Researcher: The starting design is a nanobody against a bacterial Activator of Hsp90 ATPase homologue 1/2-like C-terminal domain-containing protein. How does it sit?

Target: MPRNIVLAASFPTTADRLFDMYLDPAEHAAFTGSPVVIGHTPGSAFSAFEGMLSGKLLHVEPKHLLVQTWRSCNWPANAIDSVLTISFWPQGDGARIELVHVNVPDEDFAGASQGWEKYYWTPWREYLGAS

Starting design: EVQLLESGGGEVQPGGSLRLSCAASGFTLSDYFMSWYRQAPGKQREWVSIIGKLGGTHYAESVKGRFTISRDNAKNTLYLQMSSLRAEDTAVYYCARREGLFSLFMYPDDDFYWGQGTLVTVKP

In silico complex, binder last:
């Protein structure tokens, strides 16, 4: 049975900055340490970590919300893509990302749940602190 | 001992097709992420395609729709079917075994096994 991931993370920068970094291929690649393909419009391709992750952008509310499909190359070829909603909120002097990641295959649920912190939140904070 | 042996390269006209093979020994190919990379003269090695343990596939944008990665688990062999070949596809092609997403970024000494490559030349 596919499962849903609900996460939140706090960052020492603005919500607008976090949103812009995620949708900028150069900065997204810089904080994750791997090449990224991502665009700003619905239908644009998403790819990260040299093909381990892929998807398409579905919806964008500038500076506030994005929705994309998301899959891992570790999933069965016939698995239905997951859907990822990421929203960006001011929080004190910083910002908060809220993530809802639905339809994650049961076999990858633990890995995907831990992967957001390991591959995204932690490196992102380090990148922001180093710059 | 882990070995990867690429074959099937050669010269081809623009618009032509080739199938590359990568015979694996010393491990079970389906236990790993397997990738194709290529390196043109004077360029950095670039990722081409990946196949996951359960058969999921992904491609670089420059080859999407033209290249197909596949494997034959009974023969322990990885394939890259290339079609609609262009001059910019001229390169030495390498198959590679990857330890996974985690190993690329958290363990700088993680092993990336690949072979000696096979040359693909698309004539002008």
């Amino acid at each position: 049975m596919p499962r849903n991931i609900v996460l939140a993370a706090s960052f020492p920068t603005t919500a607008d900055r976090l949103f812009d970094m995620y949708l900028d291929p150069a900065e997204h690649a810089a904080f994750t340490g791997s090449p990224v393909v991502i665009g700003h419009t619905p239908g644009s391709a998403f790819s990260a970590f040299e093909g381990m992750l892929s998807g398409k952008l579905l919806h964008v509310e500038p500076k506030h919300l994005l929705v994309q499909t998301w899959r891992s190359c570790n999933w069965p070829a016939n698995a239905i893509d997951s859907v990822l909603t990421i929203s960006f909120w001011p929080q004190g002097d910083g910002a908060r990302i809220e993530l809802v990641h639905v339809n994650v295959p049961d076999e990858d649920f633990a890995g995907a749940s831990q992967g957001w912190e390991k591959y995204y939140w932690t490196p992102w904070r380090e990148y922001l602190g180093a710059s | 001992e882990v070995q990867l042996l690429e074959s099937g390269g050669g010269e081809v006209q623009p618009g032509g097709s080739l199938r590359l093979s990568c015979a694996a020994s010393g491990f079970t190919l389906s236990d790993y992420f397997m990738s194709w990379y290529r390196q043109a003269p004077g360029k950095q090695r670039e990722w081409v395609s990946i196949i996951g343990k359960l058969g999921g596939t992904h491609y670089a944008e420059s080859v999407k729709g033209r290249f197909t990665i596949s494997r034959d688990n009974a023969k322990n062999t990885l394939y890259l079917q290339m079609s609609s070949l262009r001059a910019e596809d001229t390169a030495v092609y390498y198959c590679a075994r990857r330890e996974g997403l985690f190993s690329l970024f958290m363990y700088p000494d993680d092993d990336f096994y690949w072979g000696q490559g096979t040359l693909v030349t698309v004539k002008p």

Modeller: It cannot be placed on the target with any confidence. All structures and binding outcomes here are computed predictions, not experimental measurements. Residues are numbered sequentially along each chain, not by an antibody scheme.

Researcher: What do G52K and K53P, both in the binder's CDR2 loop, do?

Modeller: They are predicted to impair binding, so the start remains the working design. The pair moves a positive charge one position back and adds a rigid proline, but neither version has a reliable placement, so contacts cannot explain the result.

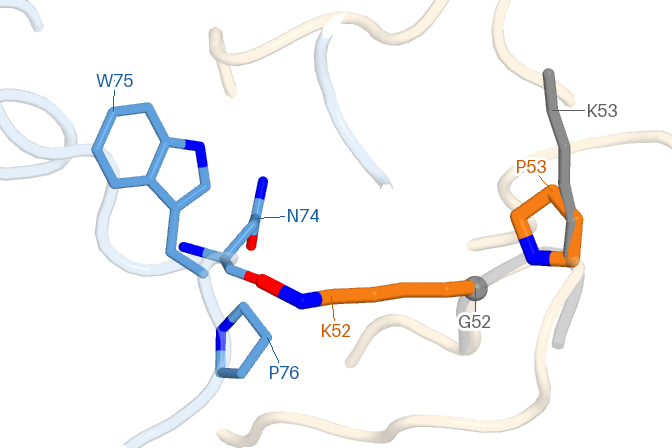
G52K and K53P near target Asn74, Trp75 and Pro76, with old side chains gray, new ones orange and target residues blue. In every panel, a dashed line is a polar contact in that particular model; the text goes by what most predictions agree on, which may be fewer bonds.

Researcher: And G56S in CDR2, with L101P in CDR3?

Modeller: This variant is predicted to bind more tightly and becomes the working design. It now has a defined position: the binder's Ser56 rests against target Cys73 and hydrogen-bonds to the backbone of target Trp75, while Pro101 grazes target Asn74. The hydroxyl may anchor one loop and the proline may stiffen the other, but their contributions cannot be separated.

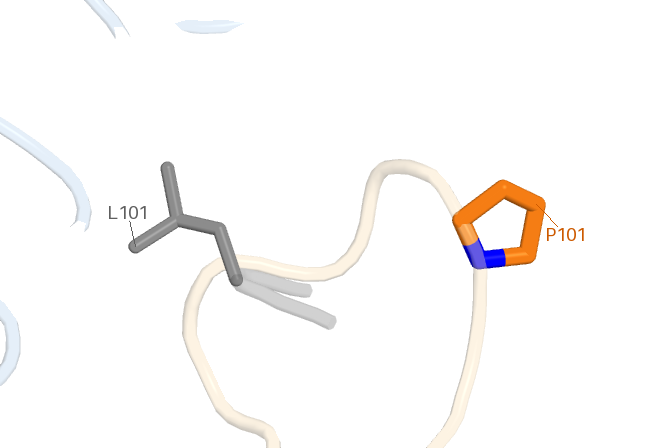
L101P, with no target residue near enough to be drawn.

Researcher: What about G52M with Y107H?

Modeller: The modelled interaction gets far weaker, and neither change is kept. The binder's Gly52 lay just within reach of target Cys73, while Tyr107 in CDR3 had no lasting contact. The variant loses its defined position, perhaps because methionine needs room that glycine did not.

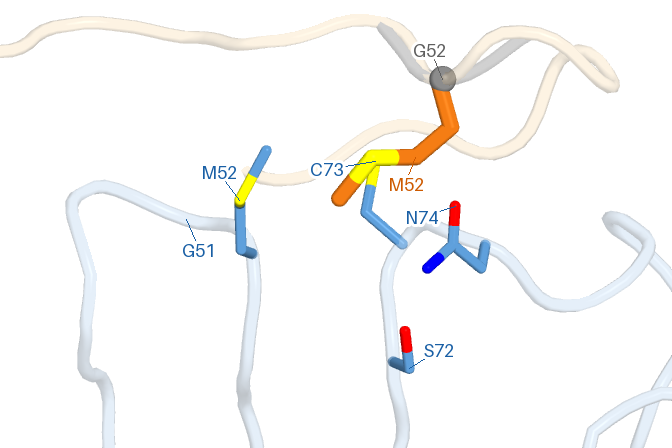
G52M beside target Met52, Cys73 and Asn74.

Researcher: How do F33Y in CDR1 and L104F in CDR3 fare?

Modeller: They are predicted to impair binding severely, so the working design stands. The binder's Phe33 lay against target Met52, Cys73 and Asn74, whereas Leu104 had no consistent partner. Afterwards the placement is uncertain. An added hydroxyl may be hard to accommodate beside those sulfur-containing side chains, though the new ring at 104 could also be responsible.

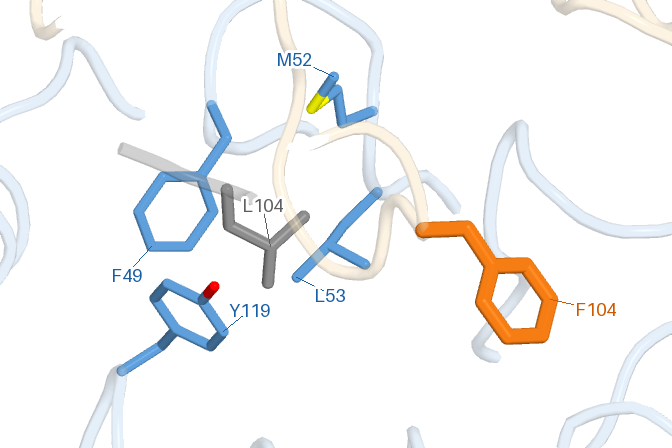
L104F with target Phe49, Met52, Leu53 and Tyr119.

Researcher: What happens with S56G and L104G?

Modeller: The modelled interaction gets stronger, and both changes carry forward. Gly56 gives up serine's hydrogen bond and only brushes target Cys73, Trp75 and Ala77. However, the backbone of Gly104 bonds to target Lys118, and the binder's His58 gains a hydrogen bond to the backbone of target Gly51. Replacing an unengaged leucine with flexible glycine may let CDR3 approach the target, outweighing the lost bond.

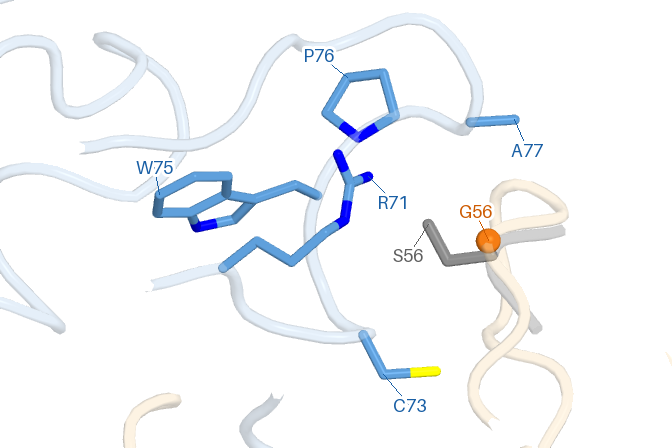
S56G near target Cys73, Trp75 and Ala77.

Researcher: And G56Y together with Y107K?

Modeller: That variant is predicted to bind much more weakly and is set aside. Gly56 sat close to the target's loop around Trp75, Tyr107 still had no regular partner, and now the binder has no dependable placement. A tyrosine may crowd that loop, or the added positive charge may be unwelcome in CDR3.

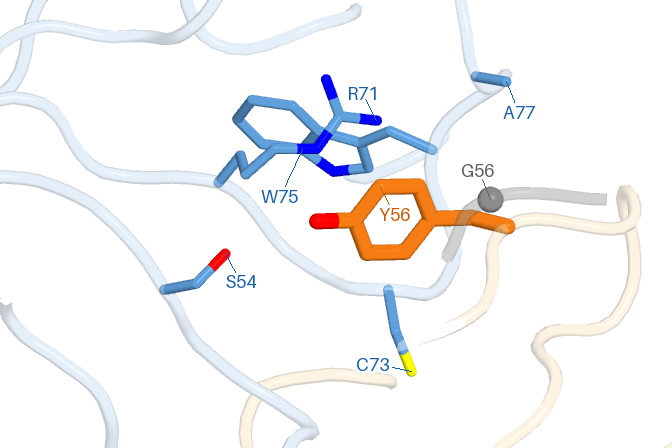
G56Y among target Arg71, Cys73, Trp75 and Ala77.

Researcher: What comes of I50L in CDR2, with Y107P?

Modeller: Predicted binding is much weaker, so both are dropped. The binder's Ile50 pressed against target Gly51 and Cys73, and the variant cannot be positioned reliably. Leucine is equally large but branches differently, which may spoil that fit. Proline could also distort CDR3, even though the tyrosine it replaces made no stable contact.

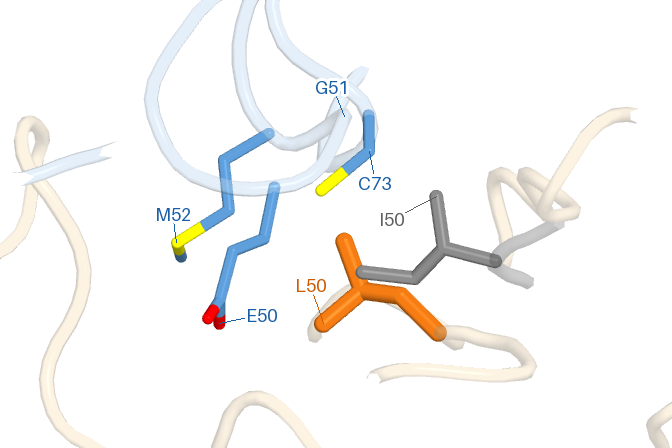
I50L beside target Glu50, Gly51, Met52 and Cys73.

Researcher: How about F105G and Y107I, both in CDR3?

Modeller: Together they are predicted to improve binding, and they enter the working design. Phe105 had a backbone hydrogen bond to target Tyr119, while Gly105 only skims target Lys118 and Tyr119. In exchange, Ile107 settles against that same Tyr119, which Tyr107 did not. A more flexible loop may help bring the branched hydrophobic side chain onto this ring in the target's helix.

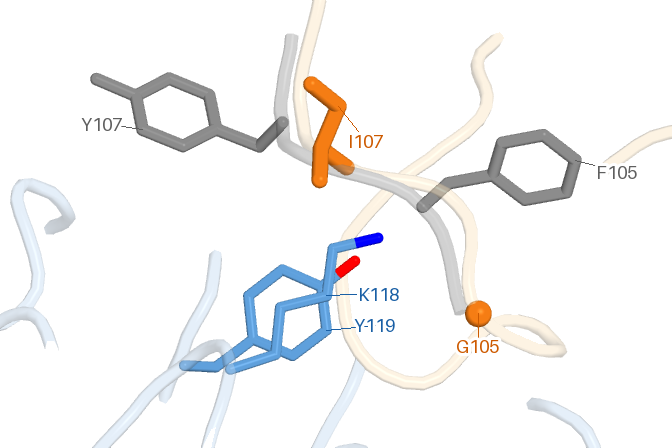
F105G and Y107I with target Lys118 and Tyr119.

Researcher: What does G56S do alongside M106F?

Modeller: Predicted binding is essentially unchanged, and the working design stays as it is. Ser56 replaces glycine's light contacts with packing against target Cys73 and hydrogen bonds to target Arg71 and the backbones of Trp75 and Pro76. The binder's Met106 grazed target Lys118 and Tyr119, while Phe106 reaches only the lysine. The changes may offset each other, or the new bonds may be worth little.

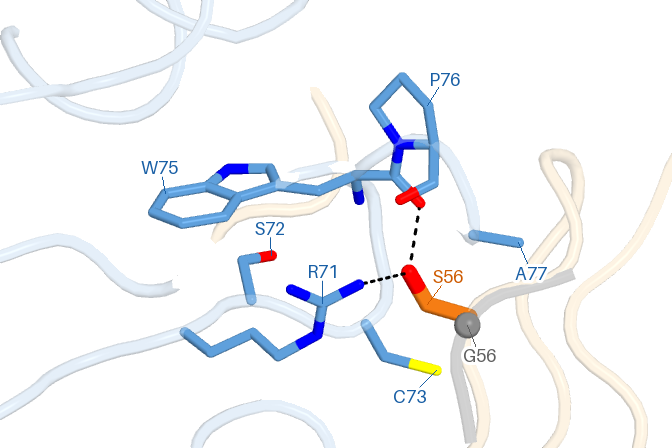
G56S near target Arg71, Cys73, Trp75 and Pro76.

Researcher: And L54F with H58Y, both in CDR2?

Modeller: The modelled interaction weakens sharply, and neither is retained. Phe54 still lies against target Trp75 and Pro76 and adds Asn74, but loses leucine's backbone-to-backbone hydrogen bond with target Ala77. Tyr58 keeps histidine's contact with target Ser54, trading target Gly51 for Cys73 and a bond to Arg71. Elsewhere, the binder's Arg98 swaps its bonds to the backbones of target Phe49 and Glu50 for a salt bridge with Glu50, and the binder's Glu61 leaves target Ala45. The larger rings seem to shift the whole interface.

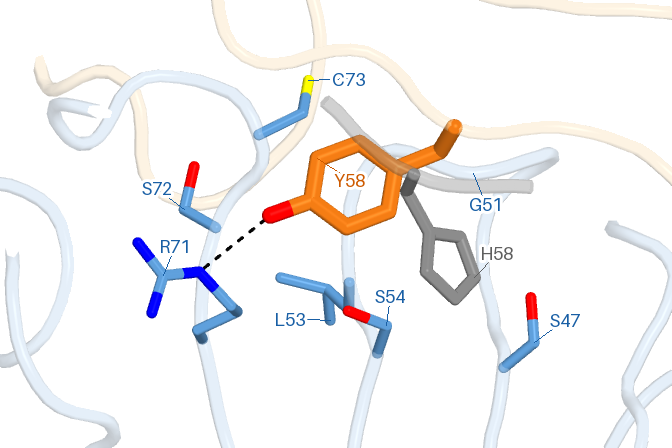
H58Y among target Gly51, Ser54, Arg71 and Cys73.

Researcher: What follows from F33M and G52V?

Modeller: This pair is predicted to impair binding greatly and is discarded. No trustworthy placement remains. Methionine lacks the flat ring that Phe33 laid against target Met52, Cys73 and Asn74, and valine adds bulk where Gly52 was already near target Cys73. Either could disturb this shared patch.

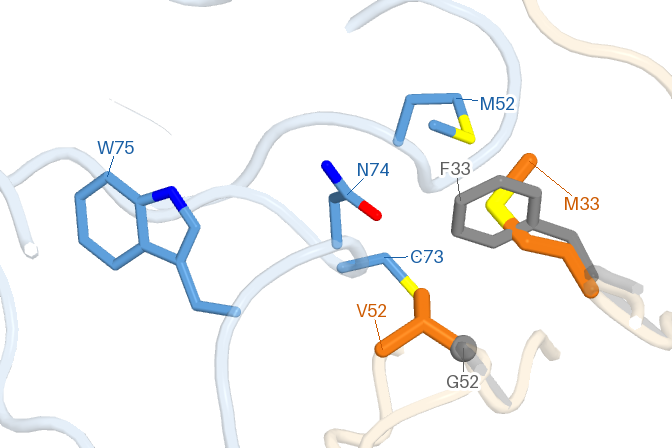
F33M and G52V beside target Met52, Cys73 and Asn74.

Researcher: What about G56S paired with I107V?

Modeller: The variant is predicted to bind more tightly and becomes the working design. Ser56 again meets target Cys73 and bonds to Arg71 and the Trp75 and Pro76 backbones. The smaller Val107 only brushes target Lys118 and Tyr119, but the binder's Arg98 gains a salt bridge with target Glu50, and the backbone of its Phe102 bonds to target Ser72. Since the same serine brought no net gain alongside M106F, the accompanying change appears to matter, possibly through how CDR3 settles.

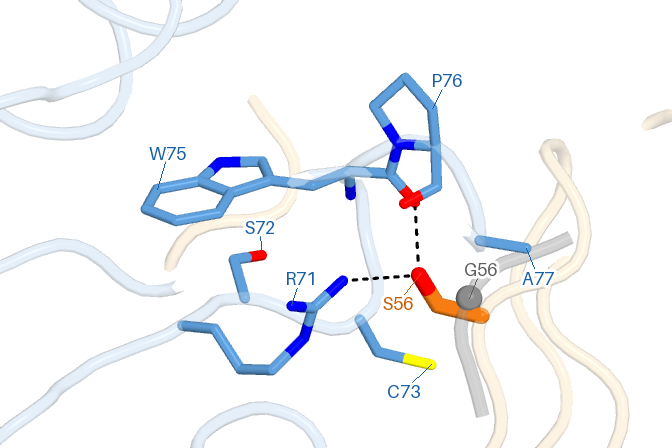
G56S with target Arg71, Ser72, Cys73, Trp75 and Pro76.

Researcher: How does the round with S56A and R98P go?

Modeller: The modelled interaction becomes far weaker, so the working design is unchanged. Alanine removes Ser56's hydrogen-bonding hydroxyl. Proline removes a CDR3 arginine that paired with target Glu50, bonded to the Phe49 and Glu50 backbones and leaned on Met52. Losing both polar anchors plausibly explains why the binder no longer finds a clear position.

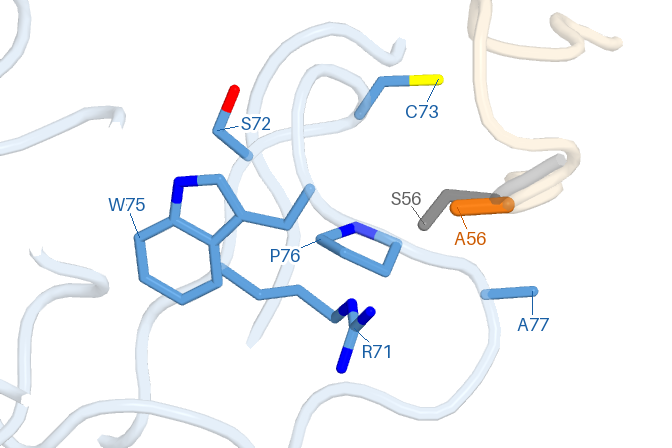
S56A near target Arg71, Cys73, Trp75 and Pro76.

Researcher: And F33H with P101F?

Modeller: They are predicted to impair binding heavily and are not adopted. His33 keeps phenylalanine's contacts and adds a hydrogen bond to target Asn74. However, Pro101 had come to rest against target Phe49 and Tyr119, whereas Phe101 merely grazes target Asn74. The binder's Ser56 also loses its bonds to target Arg71 and Pro76, while gaining one to the Cys73 backbone. The new bonds apparently cannot make up for the disrupted fit.

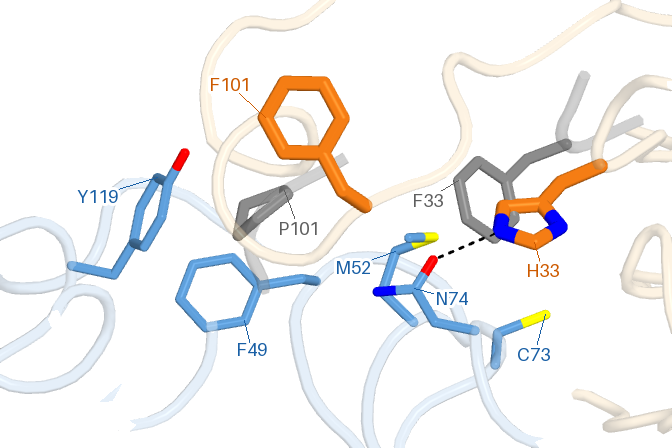
F33H and P101F with target Phe49, Met52, Asn74 and Tyr119.

Researcher: What do R98N and F102Y do?

Modeller: This version is predicted to bind far more weakly and is left behind. Its placement is unresolved. Asparagine has neither arginine's reach nor its charge for target Glu50. The binder's Phe102 nestled among target Phe49, Leu53, Trp70, Ala112, Gly115, Tyr119 and Tyr120, a largely hydrophobic pocket where burying a hydroxyl could be costly. Either change might account for the loss.

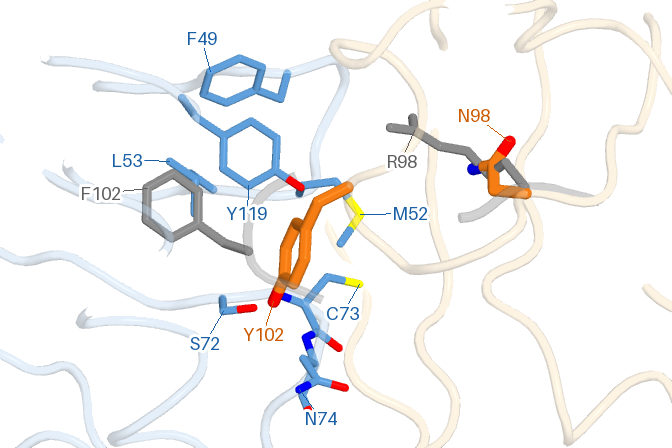
R98N and F102Y near target Phe49, Met52, Leu53 and Tyr119.

Researcher: And S56T with H58P?

Modeller: The modelled interaction gets much weaker, and neither change stays. Thr56 still meets target Cys73 but makes none of serine's hydrogen bonds. Pro58 touches target Gly51 and Cys73, losing histidine's bond to the Gly51 backbone and its contacts with Ser54, Arg71 and Ser72. The binder's Leu54 also lets go of target Trp75 and Ala77, suggesting that the extra methyl group or the proline reshapes CDR2.

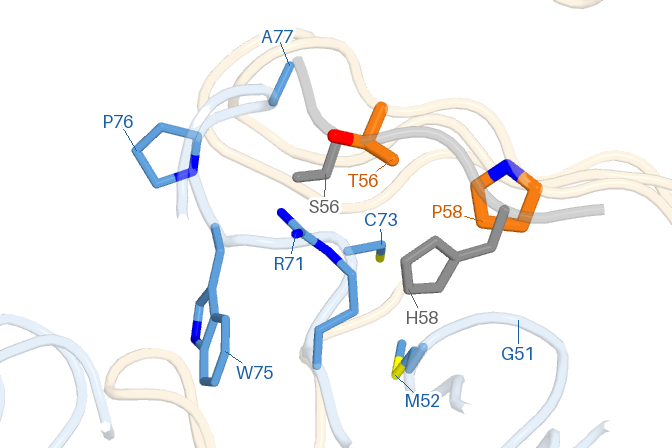
S56T and H58P beside target Gly51, Arg71, Cys73 and Trp75.

Researcher: Which design ranks best overall?

Modeller: The one carrying G56S, L101P, L104G, F105G and Y107V relative to the start. It is predicted to bind far more tightly than the starting design, with a confidently modelled interface.

Final design: EVQLLESGGGEVQPGGSLRLSCAASGFTLSDYFMSWYRQAPGKQREWVSIIGKLGSTHYAESVKGRFTISRDNAKNTLYLQMSSLRAEDTAVYYCARREGPFSGGMVPDDDFYWGQGTLVTVKP

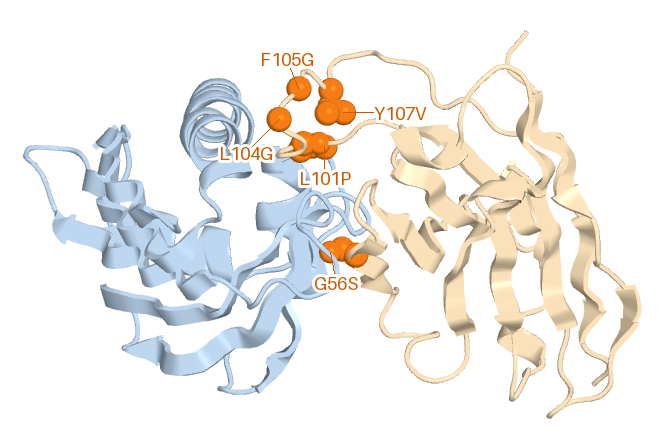
The whole final complex, with the target pale blue, the binder pale orange and side chains that differ from the start as orange spheres.

Researcher: So what does this target want from a binder?

Modeller: In CDR3, the predictions favor phenylalanine at 102 for the hydrophobic pocket, proline at 101 against target Phe49 and Tyr119, and a long, positive arginine at 98 for target Glu50. The binder's framework residues Tyr37 and Trp47 also hydrogen-bond to that glutamate, and the backbone of its Ser103 bonds to target Asn74. Glycines at 104 and 105 and a small branched hydrophobic residue at 107 suit the rest of the loop.

Around target Cys73 and its loop, the predictions favor a binder with Phe33, Ile50 and Leu54 for nonpolar packing, Ser56 and His58 for hydrogen bonds, and no side chain at 52. They argue against bulk at binder positions 52 and 56, larger rings at 54, 58 and 101, more polar rings at 33 and 102, and proline at 58, 98 or 107. Because every change came paired with another, each preference for a single position remains an inference.